The target is an acylphosphatase from Actinomycetes: MGRGATQGPGQGDRPGPRTSAAARVRGRVQGVGFRWWFRSELERRGLTGTATNLADGSVEVTLAGAADAVADLLAALHGPDAPGRVDAVDPLPPPPSER

The starting design is a 91-residue minibinder: SFNYREYLPPGESREELLRKLRRLLRRLREARERGELTRRAVYEIVREQGASSVFPAIGEAQDAVVDGKAGLEEIIRAAERAIEEVERQPR

This is the structural model for those sequences.
Amino acid sequence: MGRGATQGPGQGDRPGPRTSAAARVRGRVQGVGFRWWFRSELERRGLTGTATNLADGSVEVTLAGAADAVADLLAALHGPDAPGRVDAVDPLPPPPSER
Amino acid sequence: SFNYREYLPPGESREELLRKLRRLLRRLREARERGELTRRAVYEIVREQGASSVFPAIGEAQDAVVDGKAGLEEIIRAAERAIEEVERQPR
């Protein structure tokens, strides 16, 4: 039996495909509210994850949940709503507990 | 100290930043008076004021709260300090 139905907001609340990701965010991203923003965006988007300041001035982020929500938040790191100045987002291996 | 010129979005002025910070401070004080000064409420108030310019103005206080080194009252104090710093800097 095929699965042809599109999963969208407000229609049939079955979860879509799930994924996880991790990245190192470089730039002027410490002391500017970035971690609070990222953690609040996780909550608002129904994702789980972390944001941790690293000694080199970067922030390590992890996130897990619906694949489209993960992709959207990763894209938002480059967008105008992310506090500070993001110069680069370097992919890292995802956390061990996620597929 | 905070240098507001580093964080102004294109087309935003010193006066617009001051309006956002003053509105932020007013709304935070109102939430405190209602006993509603929570992490979620503070974030939503900050976000509604134009997060890209307001978040850096109070960014050190936000990091201190995230690290458990300060309570939410520090966000109010940070907004007060940010307004004073912007008012002191030349246009």
């Amino acid at each position: 039996m095929g699965r042809g139905a599109t999963q969208g907001p407000g229609q049939g609340d079955r979860p879509g495909p799930r994924t996880s990701a991790a990245a190192r965010v470089r730039g002027r991203v410490q002391g500017v509210g970035f971690r609070w923003w990222f953690r609040s965006e996780l909550e608002r988007r129904g994702l789980t994850g972390t944001a941790t300041n690293l000694a080199d001035g970067s922030v390590e982020v992890t996130l897990a949940g619906a694949a489209d929500a993960v992709a959207d938040l990763l894209a938002a790191l480059h967008g105008p709503d992310a506090p500070g100045r993001v110069d680069a987002v370097d992919p890292l291996p995802p956390p061990p507990s996620e597929r | 100290s905070f240098n507001y010129r580093e964080y102004l979005p294109p087309g935003e002025s010193r006066e617009e930043l001051l309006r956002k910070l003053r509105r932020l401070l007013r709304r935070l004080r109102e939430a405190r008076e209602r006993g509603e000064l929570t992490r979620r409420a503070v974030y939503e108030i900050v976000r509604e004021q134009g997060a890209s310019s307001v978040f850096p103005a109070i960014g050190e206080a936000q990091d201190a709260v995230v690290d458990g080194k300060a309570g939410l009252e520090e966000i109010i104090r940070a907004a007060e300090r940010a307004i004073e710093e912007v008012e002191r800097q030349p246009r």

The site comprises a target helix bearing Arg35, Trp36, Trp37 and Arg39, the loop from Gln30 to Gly33 that precedes it, and a second loop around Pro83. The binder's second, third and fourth helices gather around Trp36, while its Asp63 and Asp67 pair with Arg35. Nothing here has been assayed; the structures and every effect on binding are a model's predictions.

We begin with leucine in place of the binder's Gln62, and predicted binding improves. Both side chains reach from the third helix to the target's Gly33 and Trp36, but leucine presumably suits the indole ring better than a polar amide does. The binder's Phe55 also comes against Trp36, and this variant becomes the working design.

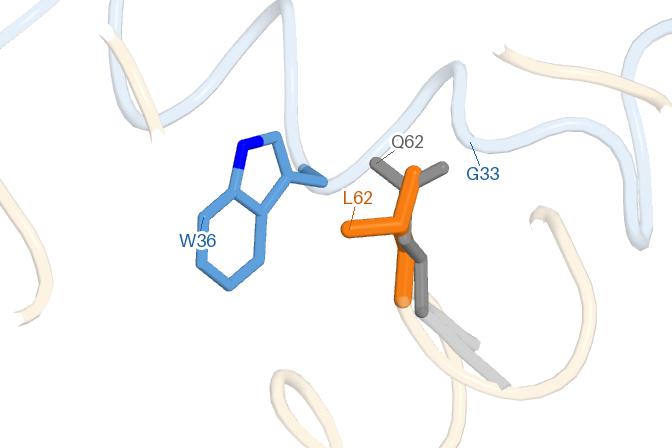
Leucine in place of Gln62 beside Gly33 and Trp36, with the old side chain gray, the new one orange and target residues blue. Here and below, any dashes link polar atoms that lie close in one sampled model; some don't hold up in repeat predictions, and the text doesn't count them.

The next step puts lysine in place of the binder's Arg39, glutamate in place of Gly59 and threonine in place of Val66. Modelled binding deteriorates sharply, and the set is dropped. Before, the arginine pairs with target Glu43, Gly59 grazes the Gly31 to Gly33 loop, and Val66 rests on the target helix. Afterwards the binder cannot be placed reliably. Glutamate may crowd that loop, but the three effects cannot be separated.

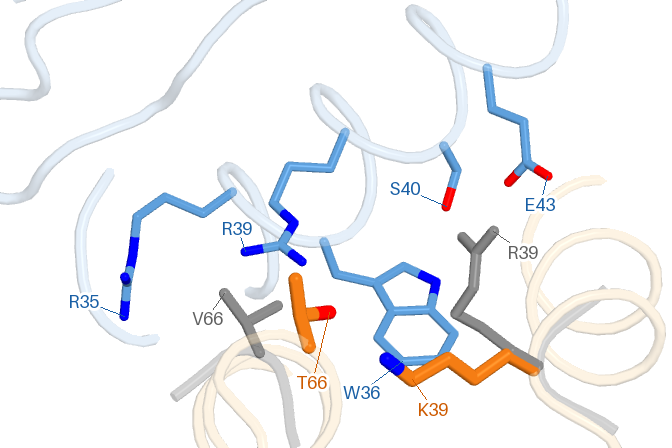
Threonine for Val66 and lysine for binder Arg39, laid onto the earlier pose, with target Arg35, Trp36, Arg39, Ser40 and Glu43.

Serine in place of Val42 gives a better predicted binder, and it stays. This second-helix position touches target Trp36 either way, and the differences appear nearby. The binder's Tyr43 trades its hydrogen bond to Glu41 for contact with the target's Arg39 and Glu43, and binder Arg47 gains a hydrogen bond to Ser40. The smaller side chain may let the helix settle differently.

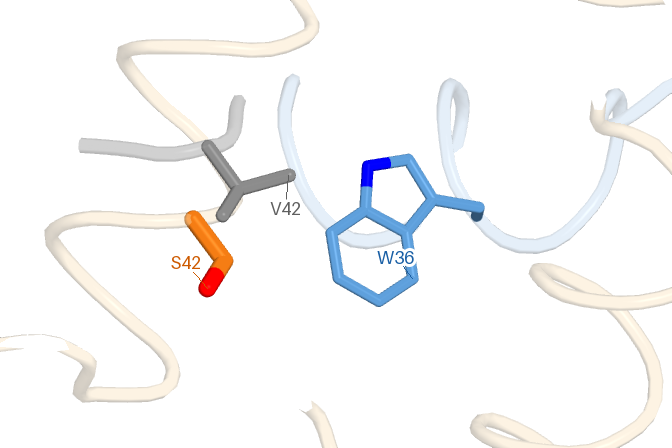
Serine in place of Val42, beside target Trp36.

With methionine in place of Tyr43 and lysine in place of Ser52, the binder is predicted to hold the target more tightly. Methionine keeps tyrosine's contacts with target Trp36, Arg39 and Ser40, though not Glu43. In the third helix, where serine has no lasting partner, lysine donates hydrogen bonds to the backbone of target Ala82 and Gly84. Flexible packing or the new anchor could account for the gain, and both substitutions go forward.

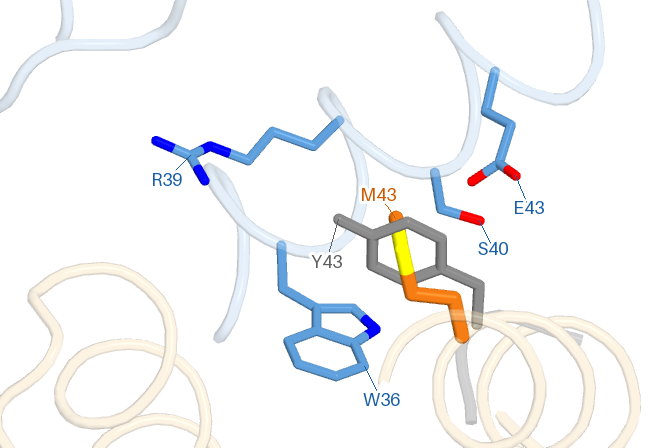
Methionine in place of Tyr43, with target Trp36, Arg39, Ser40 and Glu43.

On this prediction, tyrosine in place of Ser53 would make binding weaker, so serine remains. Neither residue makes lasting contact with the target from this third-helix position. The binder's Tyr7 does slip off target Val32, but the contacts offer no direct explanation.

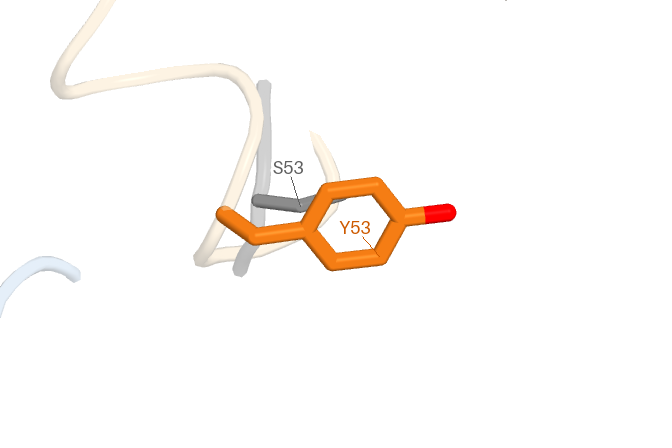
Tyrosine in place of Ser53, with no target residue near enough to draw.

Next comes leucine in place of Gly59; relative to the working design, predicted binding deteriorates severely. Glycine, in the third helix, just brushes the target's Gly31, Val32 and Gly33, and with leucine no convincing complex emerges. Helix and loop probably approach too closely to admit a bulky side chain, which would also fit the earlier set containing glutamate here. Glycine stays.

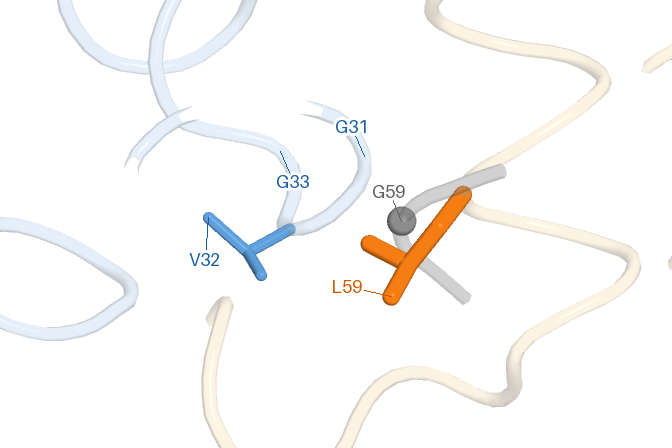
Leucine in place of Gly59, facing target Gly31, Val32 and Gly33.

After glycine in place of Glu6, isoleucine in place of Phe55 and glutamine in place of Asp63, computed binding falls steeply. In the working design, Glu6 pairs with target Arg28, Phe55 lies against Gly33, Trp37 and Pro83, and Asp63 holds Arg35 and the Gly31 backbone. The variant has no dependable bound position and is discarded. Losing either the negative charges or the aromatic ring could be responsible.

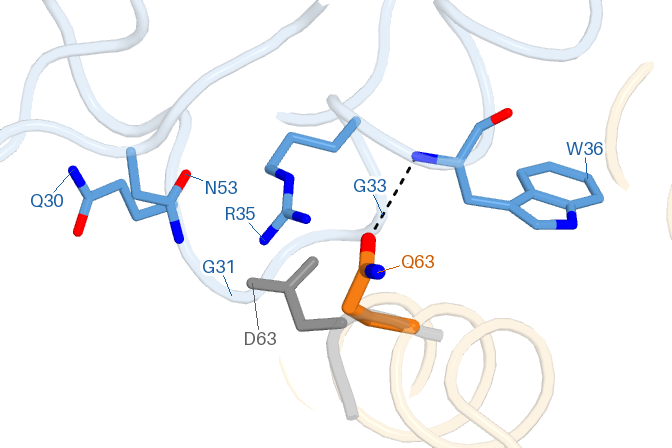
Glutamine in place of Asp63, among target Gln30, Gly31, Gly33, Arg35, Trp36 and Asn53.

Alanine in place of the binder's Arg39, tyrosine in place of Met43 and proline in place of Phe55 make a far worse predicted binder. Alanine touches target Trp36 where arginine only skims Glu43, and tyrosine leaves target Arg39 for Trp37 and Glu41. Proline loses phenylalanine's hold on Gly33, Trp37 and Pro83 and may distort the third helix. It is a natural suspect, though untested alone, and none of the three is kept.

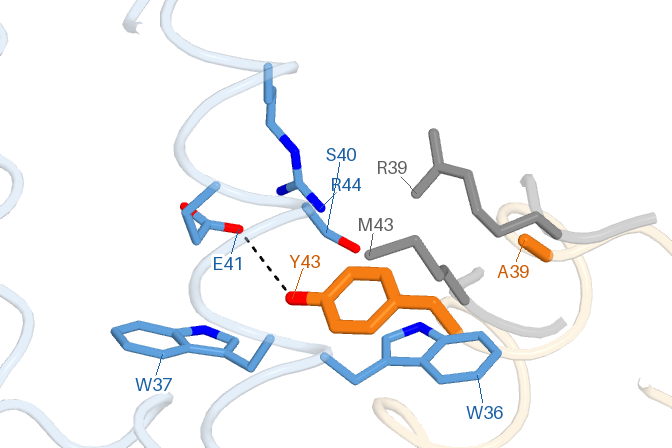
Tyrosine for Met43 and alanine for binder Arg39, the old binder laid onto the new pose, with target Trp36, Trp37, Ser40, Glu41 and Arg44.

With alanine in place of Val66, the binder is expected to bind much less tightly. Valine spans the target's Arg35, Trp36 and Arg39 from the third helix, whereas alanine packs only against Trp36, with a backbone hydrogen bond to Arg39. Binder Ser42, Met43 and Phe55 also give up contacts. Valine's branched side chain seems to fill space that new contacts from binder Glu60 and Asp63 cannot make up for, so it is retained.

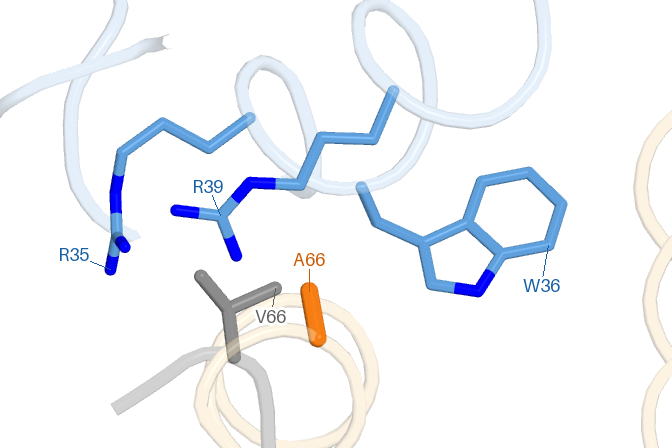
Alanine in place of Val66, with target Arg35, Trp36 and Arg39.

By the model's account, aspartate in place of Asn3, glutamate in place of the binder's Arg39 and leucine in place of Val46 would make binding stronger. Position 3 has no stable target contact either way. The charge reversal exchanges a glancing approach to Glu43 for a salt bridge with the target's own Arg39, and leucine offers Trp36 a larger nonpolar surface than valine. Either could help, and all three join the working design.

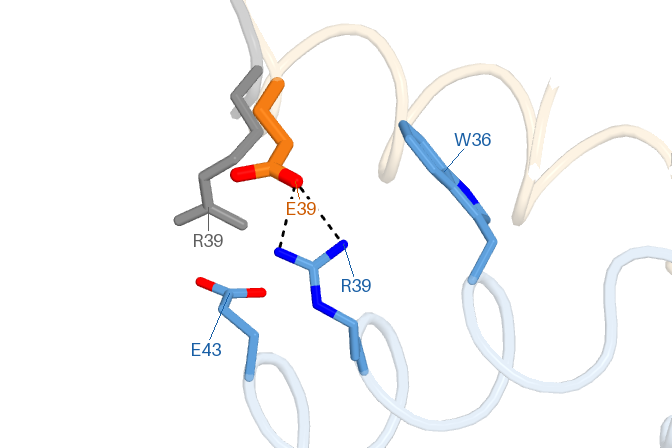
Glutamate in place of binder Arg39, with target Trp36, Arg39 and Glu43.

The following step tries tryptophan in place of Met43, and predicted binding deteriorates greatly. The ring touches target Trp36 and Trp37 but abandons Arg39 and Ser40. Despite some new contacts from the third helix, the binder's Tyr7 loses its packing against target Arg28, Val32 and Gly84. So large and rigid a group probably shifts the whole binder, and methionine is kept.

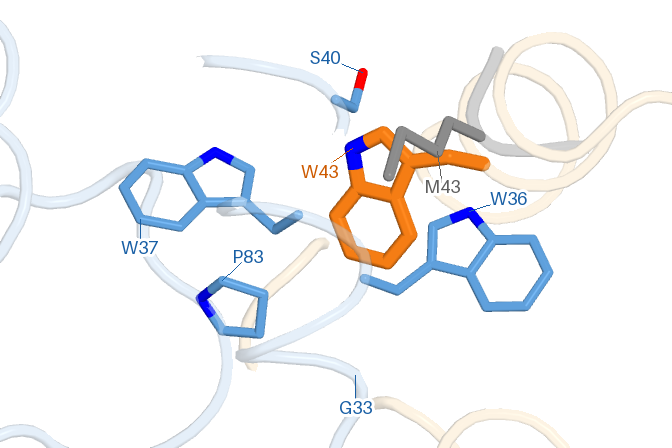
Tryptophan for Met43, the old binder laid onto the new pose, with target Gly33, Trp36, Trp37, Ser40 and Pro83.

After methionine in place of Leu46, modelled binding remains comparable. Both lie against target Trp36 from the second helix, suggesting that either medium-sized nonpolar side chain will serve. With no clear gain, the working design keeps leucine.

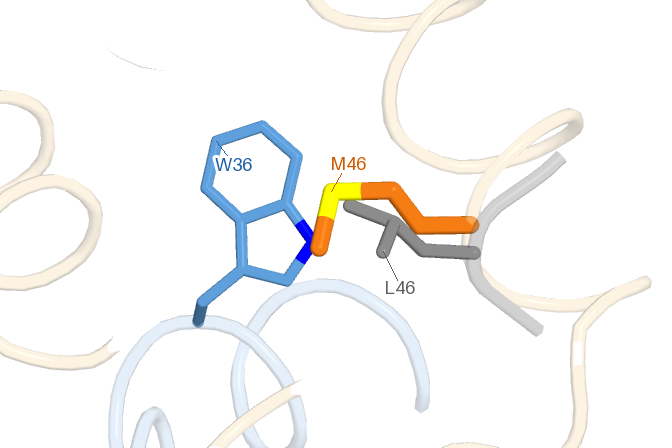
Methionine in place of Leu46, beside target Trp36.

Serine in place of Leu62 yields a much poorer predicted binder and is set aside. It still reaches target Trp36 but no longer Gly33, and the binder's Arg47 loses its hydrogen bond to the Ser40 backbone. Leucine now outdoes both glutamine and serine here, which argues that this spot needs nonpolar bulk.

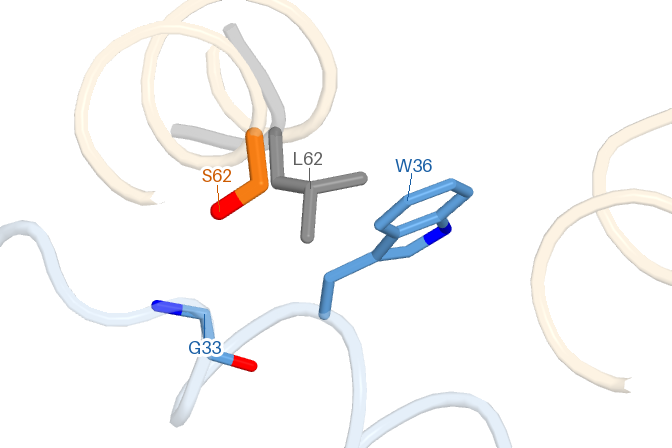
Serine in place of Leu62, with target Gly33 and Trp36.

With alanine in place of Leu46 and serine in place of Asp67, the binder is predicted to bind far less tightly. One substitution shortens a side chain lying on target Trp36, and the other removes a charge paired with Arg35. The resulting complex is too uncertain to read contacts from, so either or both may matter. Neither is adopted.

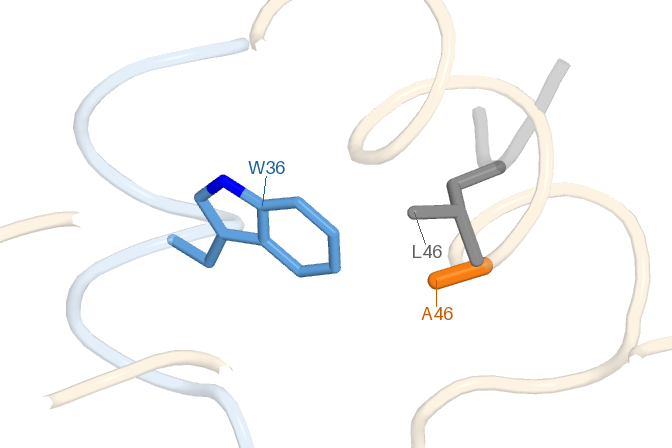
Alanine in place of Leu46, beside target Trp36.

As computed, arginine in place of Lys20, valine in place of Ser42 and tyrosine in place of Met43 would weaken binding. Position 20, in the first helix, has no settled target contact, and position 42 still meets Trp36. Tyrosine keeps target Ser40 and bonds to Glu41 but leaves Trp36 and Arg39, while the binder's Glu39 salt bridge and Arg47 hydrogen bonds disappear. The two reversions look the likelier cause, and the working design is unchanged.

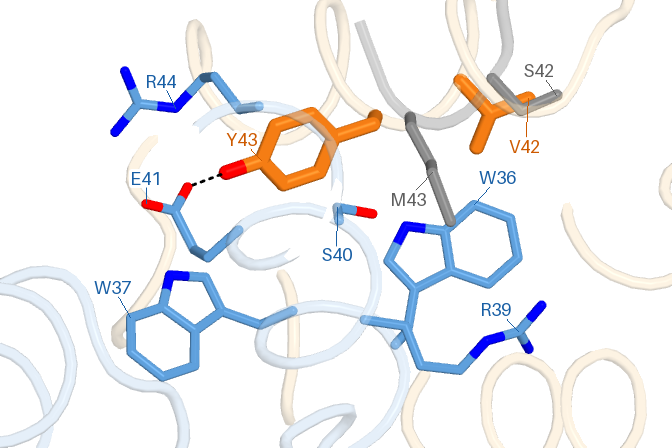
Tyrosine for Met43 and valine for Ser42, with target Trp36, Trp37, Arg39, Ser40, Glu41 and Arg44.

Then come aspartate in place of Val66 and tyrosine in place of Leu72; against the working design, predicted binding deteriorates markedly. Aspartate pairs with target Arg39 and bonds to the Trp36 backbone, while tyrosine, in the fourth helix, hydrogen-bonds to Trp36. The packing of valine and leucine is lost, as is the binder's Glu39 salt bridge. Polar bonds seem a poor exchange for nonpolar cover here, and the pair is rejected.

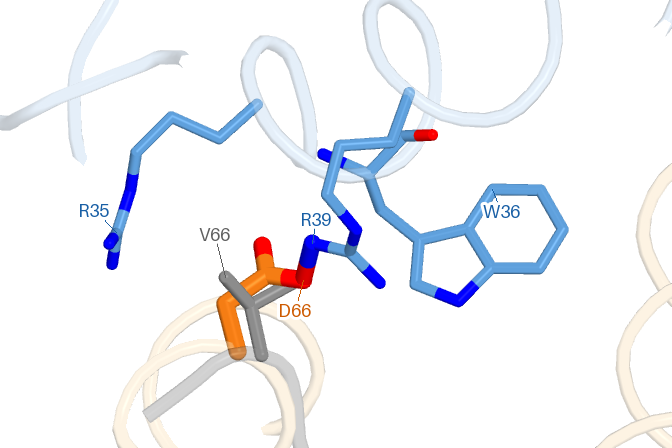
Aspartate in place of Val66, with target Arg35, Trp36 and Arg39.

The best design overall carries Asp3, Glu39, Ser42, Met43, Leu46, Lys52 and Leu62. It is predicted to bind far better than the starting design, with a confidently modelled interface.

Its sequence is: SFDYREYLPPGESREELLRKLRRLLRRLREARERGELTERASMEILREQGAKSVFPAIGEALDAVVDGKAGLEEIIRAAERAIEEVERQPR

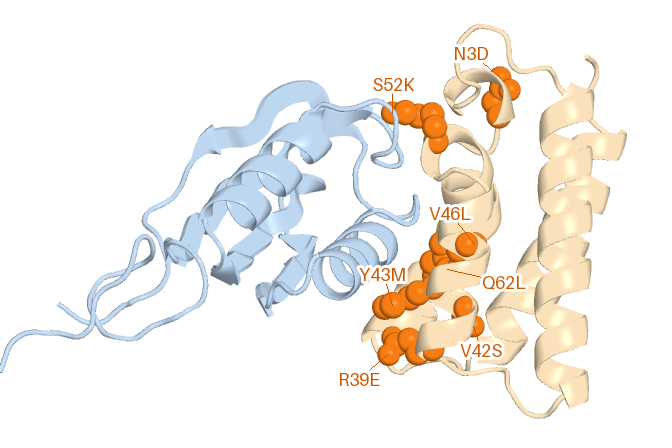
The whole final complex, target pale blue and binder pale orange, with side chains that differ from the start as orange spheres.

Above all, the predictions favor a nonpolar enclosure for the target's Trp36: leucine at binder position 62, valine at 66, flexible methionine at 43 and leucine or methionine at 46, with a small serine at 42. Binder Val65, Leu72 and Ile75 complete it, and Phe55 extends it to target Trp37 and Pro83.

Around that core, the favored designs set the binder's acidic Glu6 against target Arg28, Glu39 against Arg39, and Asp63 and Asp67 against Arg35, while Lys52 reaches the backbone of Ala82 and Gly84. None of these polar residues is tested alone. The predictions argue against bulk at binder position 59, where glycine faces the target loop, against tryptophan at 43 or tyrosine at 53, and against small or polar side chains at 62 and 66.